# Mutating an antibody Fv against a quinol monooxygenase

Our target was a quinol monooxygenase from Bacillaceae: MIIIHAFIKVNPEKRDEFLAAADKVMAGSKAEEGNISYHLYEDTKEQNSFVMVEEWKDQEAVKFHRGAPHYIAFGAESKSLLLGAPQVKVFEAEKLQ

We started from this Fv: VH: EVQLVQSGAEVKKPGSSVKVSCKASGGTSSNISYSWVRQAPGQGLEWMGAIYSSANFKNYAQKFQGRVTITADESTSTAYMELSSLRSEDTAVYYCARADLGEDDVAYWGQGTLVTVSS VL: NFMLTQPHSVSESPGKTVTISCTRSSGSISALYIQWYQQRPGSAPTTVIYEDNKRPSGVPDRFSGSIDSSSNSASLTISGLKTEDEADYYCQSDDGTGQYAVFGGGTKLTVL

Backbone model:
Amino acid sequence: MIIIHAFIKVNPEKRDEFLAAADKVMAGSKAEEGNISYHLYEDTKEQNSFVMVEEWKDQEAVKFHRGAPHYIAFGAESKSLLLGAPQVKVFEAEKLQ
Amino acid sequence: EVQLVQSGAEVKKPGSSVKVSCKASGGTSSNISYSWVRQAPGQGLEWMGAIYSSANFKNYAQKFQGRVTITADESTSTAYMELSSLRSEDTAVYYCARADLGEDDVAYWGQGTLVTVSS
Amino acid sequence: NFMLTQPHSVSESPGKTVTISCTRSSGSISALYIQWYQQRPGSAPTTVIYEDNKRPSGVPDRFSGSIDSSSNSASLTISGLKTEDEADYYCQSDDGTGQYAVFGGGTKLTVL
Repeated sequence: MIIIHAFIKVNPEKRDEFLAAADKVMAGSKAEEGNISYHLYEDTKEQNSFVMVEEWKDQEAVKFHRGAPHYIAFGAESKSLLLGAPQVKVFEAEKLQ
Repeated sequence: EVQLVQSGAEVKKPGSSVKVSCKASGGTSSNISYSWVRQAPGQGLEWMGAIYSSANFKNYAQKFQGRVTITADESTSTAYMELSSLRSEDTAVYYCARADLGEDDVAYWGQGTLVTVSS
Repeated sequence: NFMLTQPHSVSESPGKTVTISCTRSSGSISALYIQWYQQRPGSAPTTVIYEDNKRPSGVPDRFSGSIDSSSNSASLTISGLKTEDEADYYCQSDDGTGQYAVFGGGTKLTVL
């Protein structure tokens, strides 16, 4: 299983536009066969600081996702809405439960 | 600041393999990207592939798929690039580059390793 | 996929300003984050600009980066040119997927 945390700092003036763009990529990503989960969370102590928390079956699922139209469109659509590039962390994990 | 020290120059025969090491010092991130980039004499920079070392997640340029293996050992802060089935056109300086994924995603470069493939 | 195209060479006098272009062949340059590397003769590359227009610590503010959507290009601008700025300069991005890197062909800057 691959876990991805994408940390995103959004321009406060562009918050609603960002959330609309995020809704589109979440819908597309959750429909992918290799997706286990895909959710956006906000830091309760820092408004407009988000993390996209993603769970993928394997590396091939991640590679497919990053080539998908909804992912590419989100990258292009969101860039002008952010204060900087997303900070992406990638982990290989096993579910212990 | 991250510093990268690569293994020394190598002379290889066609058809053999080479493994270049890249040892990092400094840096505090647990989420690290290592990239390998080569430069043939008088030529530009050519990306070969990368690894996210904490996830063992790898991508290779299509040109090198099947000949390149990139690995990392987090316990020694060392990345490796192995290139097999060497040809004279593989003569190049091989660079590693590292980004600590966090506040500053600036790439830091190793000094380069000259690999000469001669018949 | 796409290419990043740079002029093969540029030259300018000390104290002047030079701009090095990096043009995306297909798709929008504005969808990418552009890095710029300086490589002096016989040396490893060093980062002078990252994420379009940010400078690493220690890079002088006479180095600047910008994006021009109308020409579909990124630019590295060096003002107050010094002889030590004579180097090869490369632009770089990912391929839009974050999985592969794309380098420009490089530009040789001569300071006369």

Every structure and binding outcome here came from computational prediction, and none was measured.

## Mutant 1

We began with H:Ala55 to Trp, H:Asn56 to Leu and L:Gln99 to Asn (H: and L: mark the binder's sequentially numbered heavy and light chains; unprefixed residues are the target's). H:Ala55 had rested on Val90 and Phe91, the H:Asn56 backbone had hydrogen-bonded to Gln59, and L:Gln99 had bonded to the Lys63 backbone while lying against Lys63 and Arg66.

The mutant was predicted to impair binding severely, so the starting design remained the parent, our best so far. No reliable pose emerged to show why.

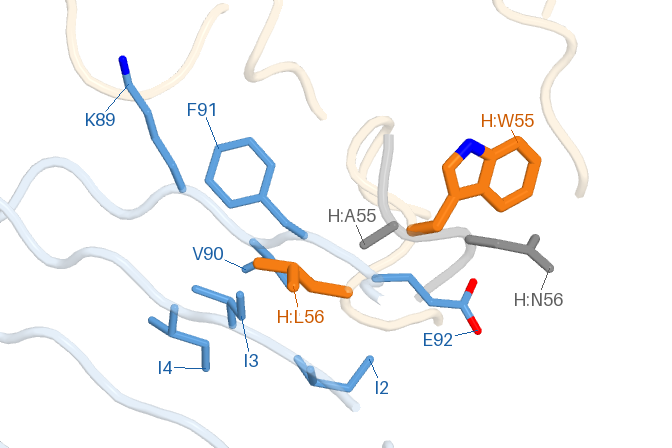
H:Ala55 to Trp and H:Asn56 to Leu on the parent's pose near Val90 and Phe91, with old side chains gray, new ones orange and target residues blue. In every panel, a dashed line is a polar contact in that particular model; the text goes by what most predictions agree on, which may be fewer bonds.

## Mutant 2

Next came H:Ala55 to Glu, L:Asp52 to Tyr and L:Thr97 to Val. The alanine had touched Val90 and Phe91, the aspartate had formed a salt bridge with Lys79, and the threonine had leaned on Arg66.

This mutant greatly underperformed in silico and could not be placed with confidence. Losing the charge opposite Lys79 was one plausible cause.

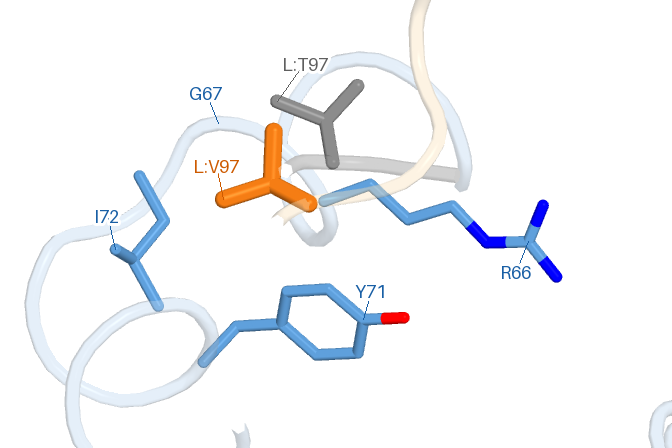
L:Thr97 to Val on the parent's pose, near Arg66 and Tyr71.

## Mutant 3

Here the mutations were H:Leu101 to Gly, L:Ala31 to Asp and L:Thr97 to Ser. The leucine had grazed Val88, while the alanine had sat against Ala76 and the threonine against Arg66.

Binding was predicted to improve, and this became the parent. H:Gly101 now brushed Gln87, and the other two kept their partners. Such similar contacts did not explain the gain.

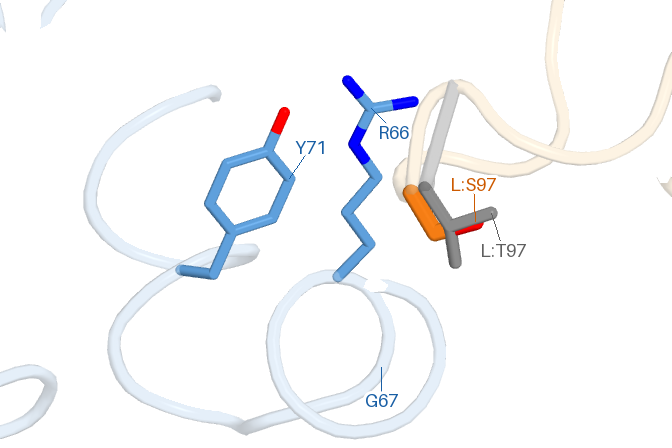
L:Thr97 to Ser, with Arg66, Gly67 and Tyr71.

## Mutant 4

We then saw H:Tyr52 to Trp, L:Asp52 to Leu and L:Gly98 to Asp. The tyrosine had lain against Val90, the aspartate had paired with Lys79, and the glycine had just reached Arg66.

In silico, the mutant underperformed by a wide margin. Its pose was uncertain, but leucine could not have kept the salt bridge, which may have contributed.

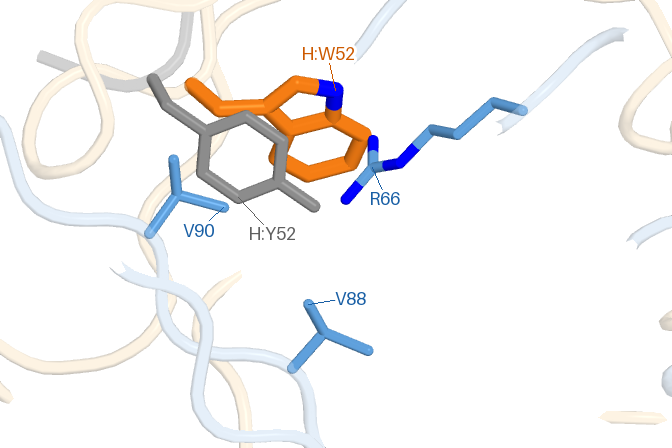
H:Tyr52 to Trp on the parent's pose, near Arg66, Val88 and Val90.

## Mutant 5

Two neighbors in CDR-L1 changed together, L:Leu32 to Asp and L:Tyr33 to Gly. The leucine's backbone had hydrogen-bonded to Lys79, and the tyrosine had covered Lys79 and Ala85.

The pair was predicted to impair binding heavily, leaving no dependable complex to inspect. Removing the ring probably cost packing, and glycine may also have loosened the loop.

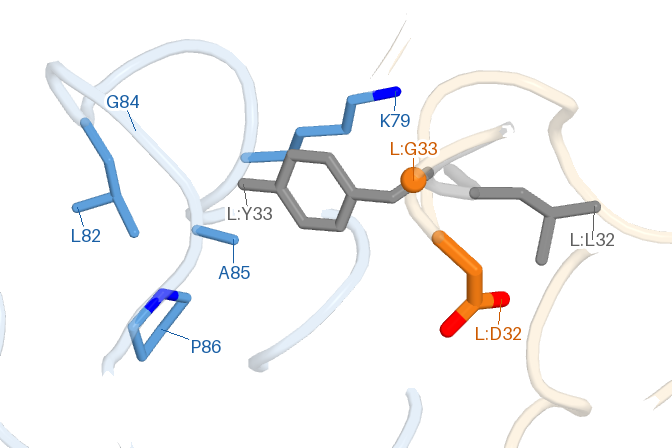
L:Leu32 to Asp and L:Tyr33 to Gly on the parent's pose, near Lys79 and Ala85.

## Mutant 6

Three glycines acquired side chains: H:Gly102 to Tyr, L:Gly96 to Tyr and L:Gly98 to Ile. They had only skimmed Gln87, Ile72 and Arg66, respectively.

The result underperformed the parent in silico. H:Tyr102 settled against Gln87 and Lys89, but L:Tyr96 merely brushed Arg66 and Tyr71, and L:Ile98 grazed Arg66. Perhaps the loops needed glycine's backbone freedom more than extra contact.

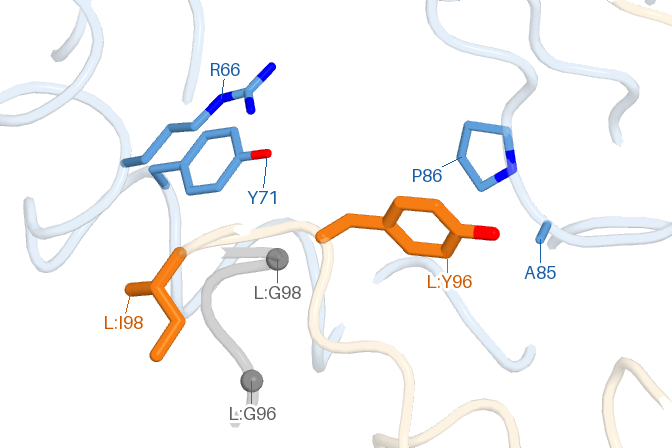
L:Gly96 to Tyr and L:Gly98 to Ile near Arg66 and Tyr71, with the parent overlaid on the new pose.

## Mutant 7

This mutant paired H:Asn56 to Gln with L:Tyr33 to His. The asparagine's backbone had bonded to Gln59, and the tyrosine had rested on Lys79 and Ala85.

Together they were predicted to impair binding sharply, and no trustworthy pose was found. Histidine, being smaller and more polar, may have replaced tyrosine's packing poorly, although either mutation could have been responsible.

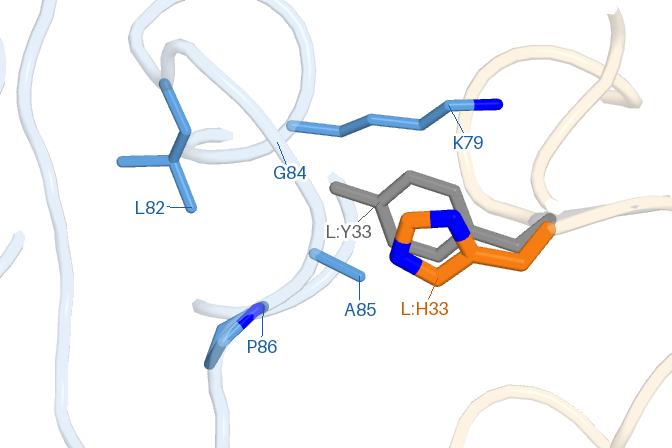
L:Tyr33 to His on the parent's pose, near Lys79, Ala85 and Pro86.

## Mutant 8

Now we had H:Ser30 to Met and L:Ser97 to Phe. The first serine had lacked a steady partner, and the second had touched Arg66.

The mutant greatly underperformed in silico. Yet H:Met30 reached Phe91, L:Phe97 stayed against Arg66, and L:Tyr33 picked up Pro86. These contacts offered no explanation: touching more of the target did not ensure better predicted binding.

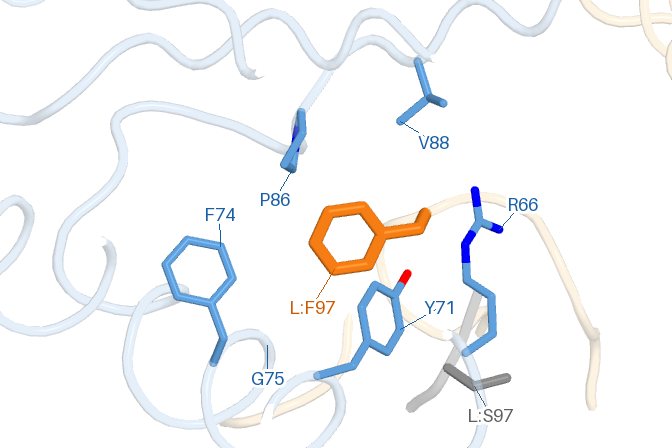
L:Ser97 to Phe near Arg66 and Tyr71, with the parent overlaid on the new pose.

## Mutant 9

In CDR-H2 came H:Phe57 to Ile and H:Asn59 to Pro. The phenylalanine had spanned Gln59, Val62, Lys63 and Val90, while the asparagine had grazed Lys63.

These mutations were predicted to impair binding severely. H:Ile57 kept only Gln59 and Val62, and H:Pro59 made no lasting contact. H:Tyr52 also lost Val90, and H:Ala55 lost Phe91 and Glu92. Such widespread losses suggested a shifted loop, possibly because proline constrained the backbone.

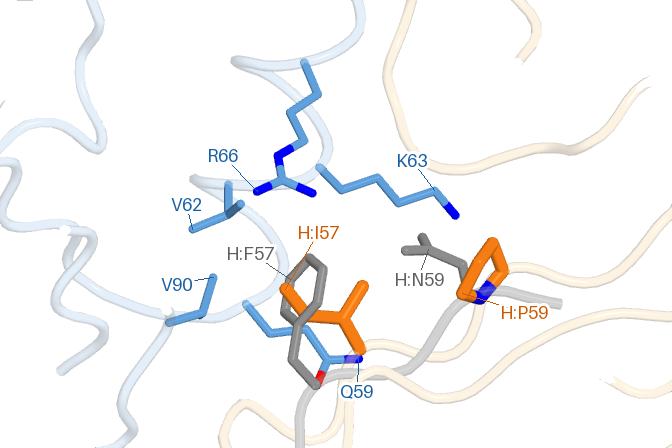
H:Phe57 to Ile and H:Asn59 to Pro, with Gln59, Val62, Lys63 and Val90.

## Mutant 10

The next set was H:Phe57 to Leu, H:Glu103 to Leu and L:Asp31 to Ala. The ring had contacted Gln59, Val62, Lys63 and Val90, the glutamate nothing consistently, and the aspartate Ala76.

Predicted binding was essentially unchanged, and the parent stayed. H:Leu57 held Gln59 and Lys63, H:Leu103 found no partner, and L:Ala31 still met Ala76. Apparently neither the ring nor that aspartate was indispensable.

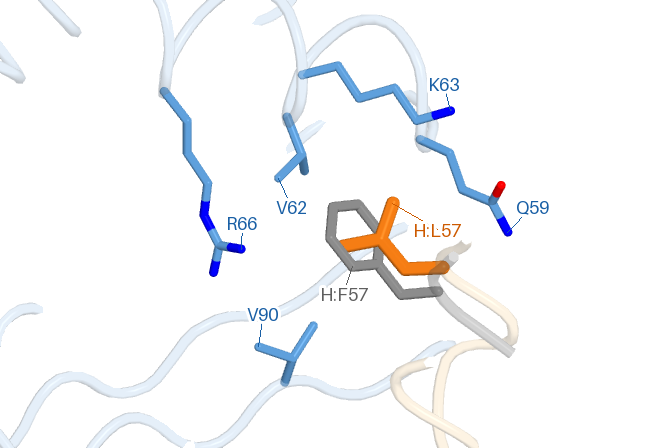
H:Phe57 to Leu, with Gln59, Val62, Lys63 and Val90.

## Mutant 11

The light chain then received L:Ser30 to Tyr, L:Asp52 to Ser and L:Gly96 to Ile. The serine's backbone and the aspartate's charge had both engaged Lys79, and the glycine had skimmed Ile72.

In silico, this combination underperformed drastically, with no credible pose. Every mutant lacking L:Asp52 fared this way, which implicated the salt bridge, though other mutations always came along.

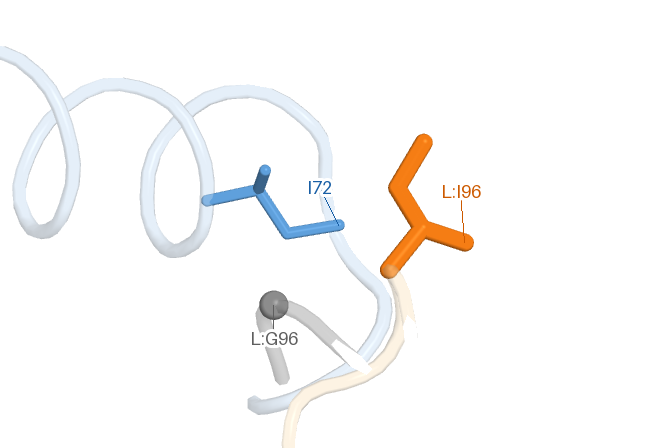
L:Gly96 to Ile on the parent's pose, near Ile72.

## Mutant 12

The heavy chain took H:Ser53 to Ala, H:Asp104 to Tyr and H:Val106 to Ile. None of the old residues had touched the target steadily.

The mutant outperformed the parent in silico and replaced it. The new residues made no steady contacts either, but H:Glu103 gained a salt bridge with Arg66. The benefit may therefore have been indirect, through a reshaped CDR-H3.

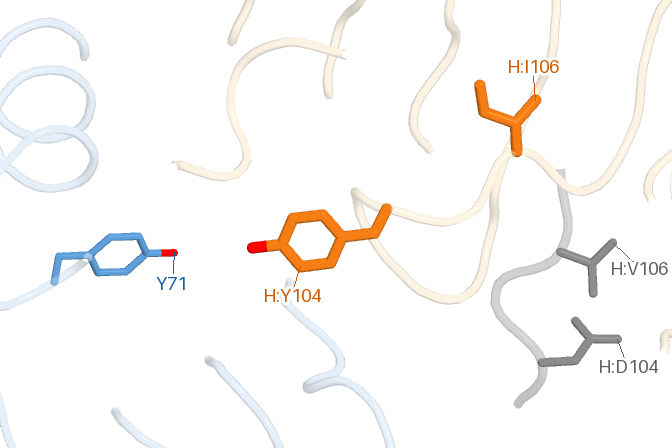
H:Asp104 to Tyr and H:Val106 to Ile, shown with Tyr71 and with the previous parent overlaid on the new pose.

## Mutant 13

On that background came H:Tyr52 to Met, H:Asn56 to Ser and L:Ser97 to Phe. The tyrosine had met Val90, the asparagine's backbone Gln59, and the serine Arg66.

The trio was predicted to impair binding. Both heavy-chain positions kept their partners, while L:Phe97 moved to Ile72. New backbone hydrogen bonds joined H:Ala55 to Gln59 and L:Gly98 to Arg66, and L:Tyr33 reached Pro86. However, L:Gln99 lost its hydrogen bond and packing with Lys63, which may have outweighed those additions.

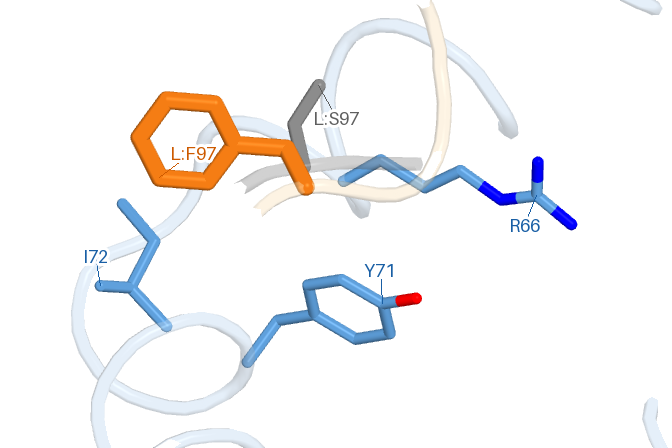
L:Ser97 to Phe, with Arg66, Tyr71 and Ile72.

## Mutant 14

Here we had H:Ser54 to Met, H:Phe57 to Ala and H:Lys58 to Trp. The serine had hydrogen-bonded to the Val90 backbone, the ring had covered Gln59, Val62 and Lys63, and the lysine's backbone had bonded to Lys63.

This one underperformed in silico. H:Met54 lay on Phe91 and bonded backbone to backbone with Glu92, which H:Ala55 no longer touched. H:Trp58 kept its bond and added packing and a backbone bond with Gln59, while H:Ala57 reached only Gln59. Losing the serine hydroxyl and the ring's bulk plausibly cost more than was gained.

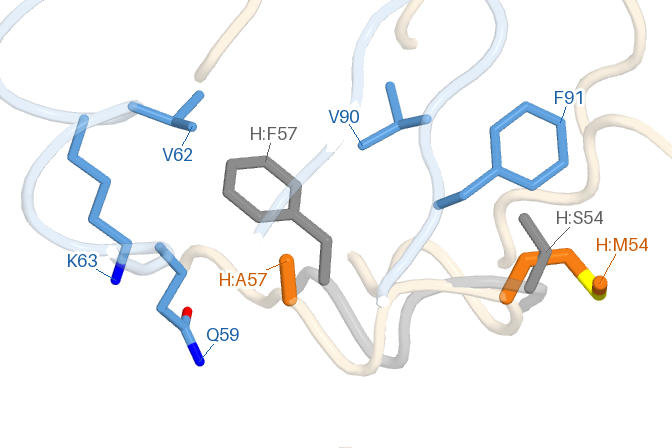
H:Phe57 to Ala and H:Ser54 to Met, with Gln59, Val62, Val90 and Phe91.

## Mutant 15

Then came H:Lys58 to Trp, H:Asn59 to Glu and L:Ser97 to Tyr. The lysine's backbone had bonded to Lys63, the asparagine had brushed it, and the serine had leaned on Arg66.

They were predicted to impair binding. H:Trp58 kept the bond, H:Glu59 formed a salt bridge with Lys63, and L:Tyr97 engaged Tyr71 and Ile72. H:Asn31 gained Phe91 and L:Tyr33 gained Gly84, but L:Gln99 stopped packing against Lys63. An aromatic residue replacing L:Ser97 may have strained CDR-L3, a reading consistent with mutants 8 and 13.

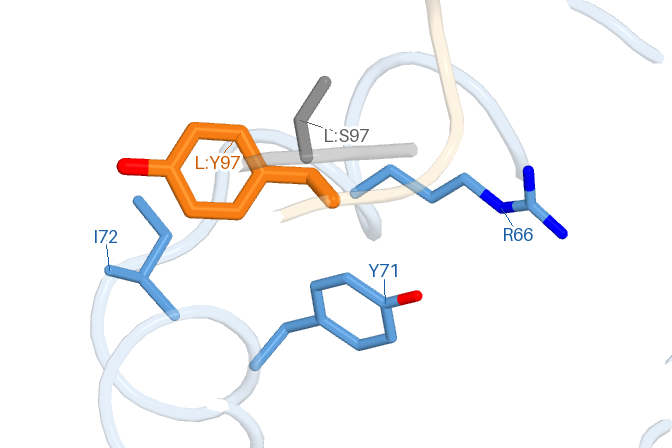
L:Ser97 to Tyr, with Arg66, Tyr71 and Ile72.

## Mutant 16

This mutant combined H:Tyr52 to Ile with H:Lys58 to Thr. The tyrosine had rested on Val90, and the lysine's backbone had bonded to Lys63.

The pair was predicted to improve binding and was kept. Both contacts persisted, so they did not explain the gain. Compact, aliphatic isoleucine may have suited Val90, or removing a positive charge near Lys63 may have eased repulsion.

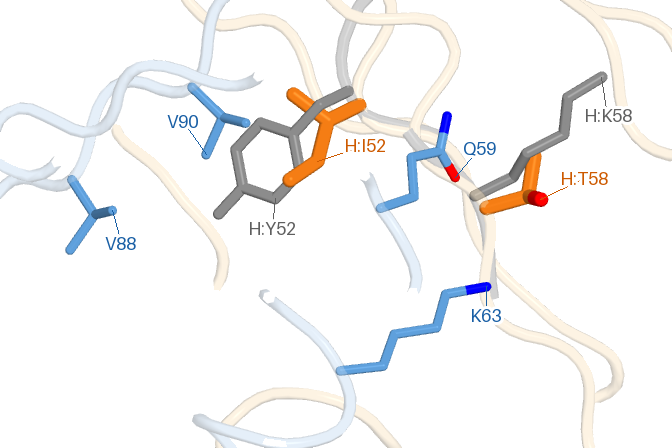
H:Tyr52 to Ile and H:Lys58 to Thr, with Gln59, Lys63, Val88 and Val90.

## What the predictions favored

Mutant 16 was the best design overall, carrying the mutations of mutants 3, 12 and 16. It far outperformed the starting Fv in silico, with a confidently modelled interface.

Its sequence was: VH: EVQLVQSGAEVKKPGSSVKVSCKASGGTSSNISYSWVRQAPGQGLEWMGAIIASANFTNYAQKFQGRVTITADESTSTAYMELSSLRSEDTAVYYCARADGGEYDIAYWGQGTLVTVSS VL: NFMLTQPHSVSESPGKTVTISCTRSSGSISDLYIQWYQQRPGSAPTTVIYEDNKRPSGVPDRFSGSIDSSSNSASLTISGLKTEDEADYYCQSDDGSGQYAVFGGGTKLTVL

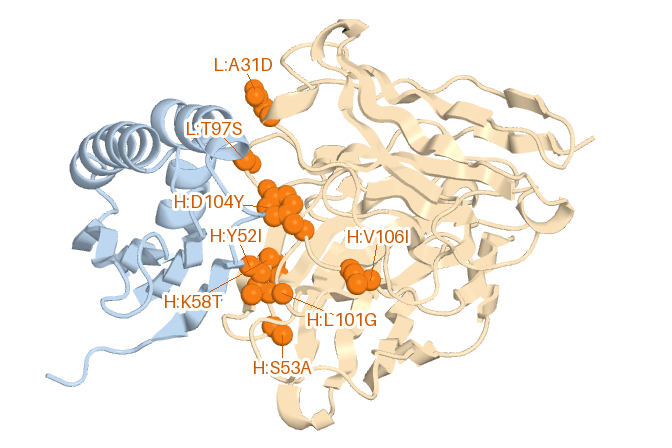
The final complex, with the target pale blue, the binder pale orange and side chains that differ from the start as orange spheres.

In this complex H:Tyr104 lay against Ala85, while H:Glu103 and L:Ser97 were no longer among the main contacts. So what did this target want? Because mutations always came in groups, the answers remained inferences.

Around Lys79 and Ala85, the predictions favored a carboxylate at L:Asp52 and a tyrosine ring at L:Tyr33, supported by backbone hydrogen bonds from L:Ser30 and L:Leu32. Along the strand from Val88 to Glu92, they favored hydrogen bonds from H:Asn31 and H:Ser54 to the target's backbone, a small residue at H:Ala55 and a compact hydrophobic one at H:Ile52.

On the helix from Gln59 to Arg66, they favored a sizeable hydrophobic side chain at H:Phe57, with leucine tolerated, backbone bonds from H:Asn56 and H:Thr58, and the long amide side chain of L:Gln99 against Lys63.

They disfavored mutants that replaced L:Asp52, L:Tyr33, H:Ala55 or H:Asn56, put aromatics at L:97, tryptophan at H:58 or proline at H:59, or gave side chains to the CDR-L3 glycines. Preserving the existing anchors generally served predicted binding better than adding bulk to reach new contacts.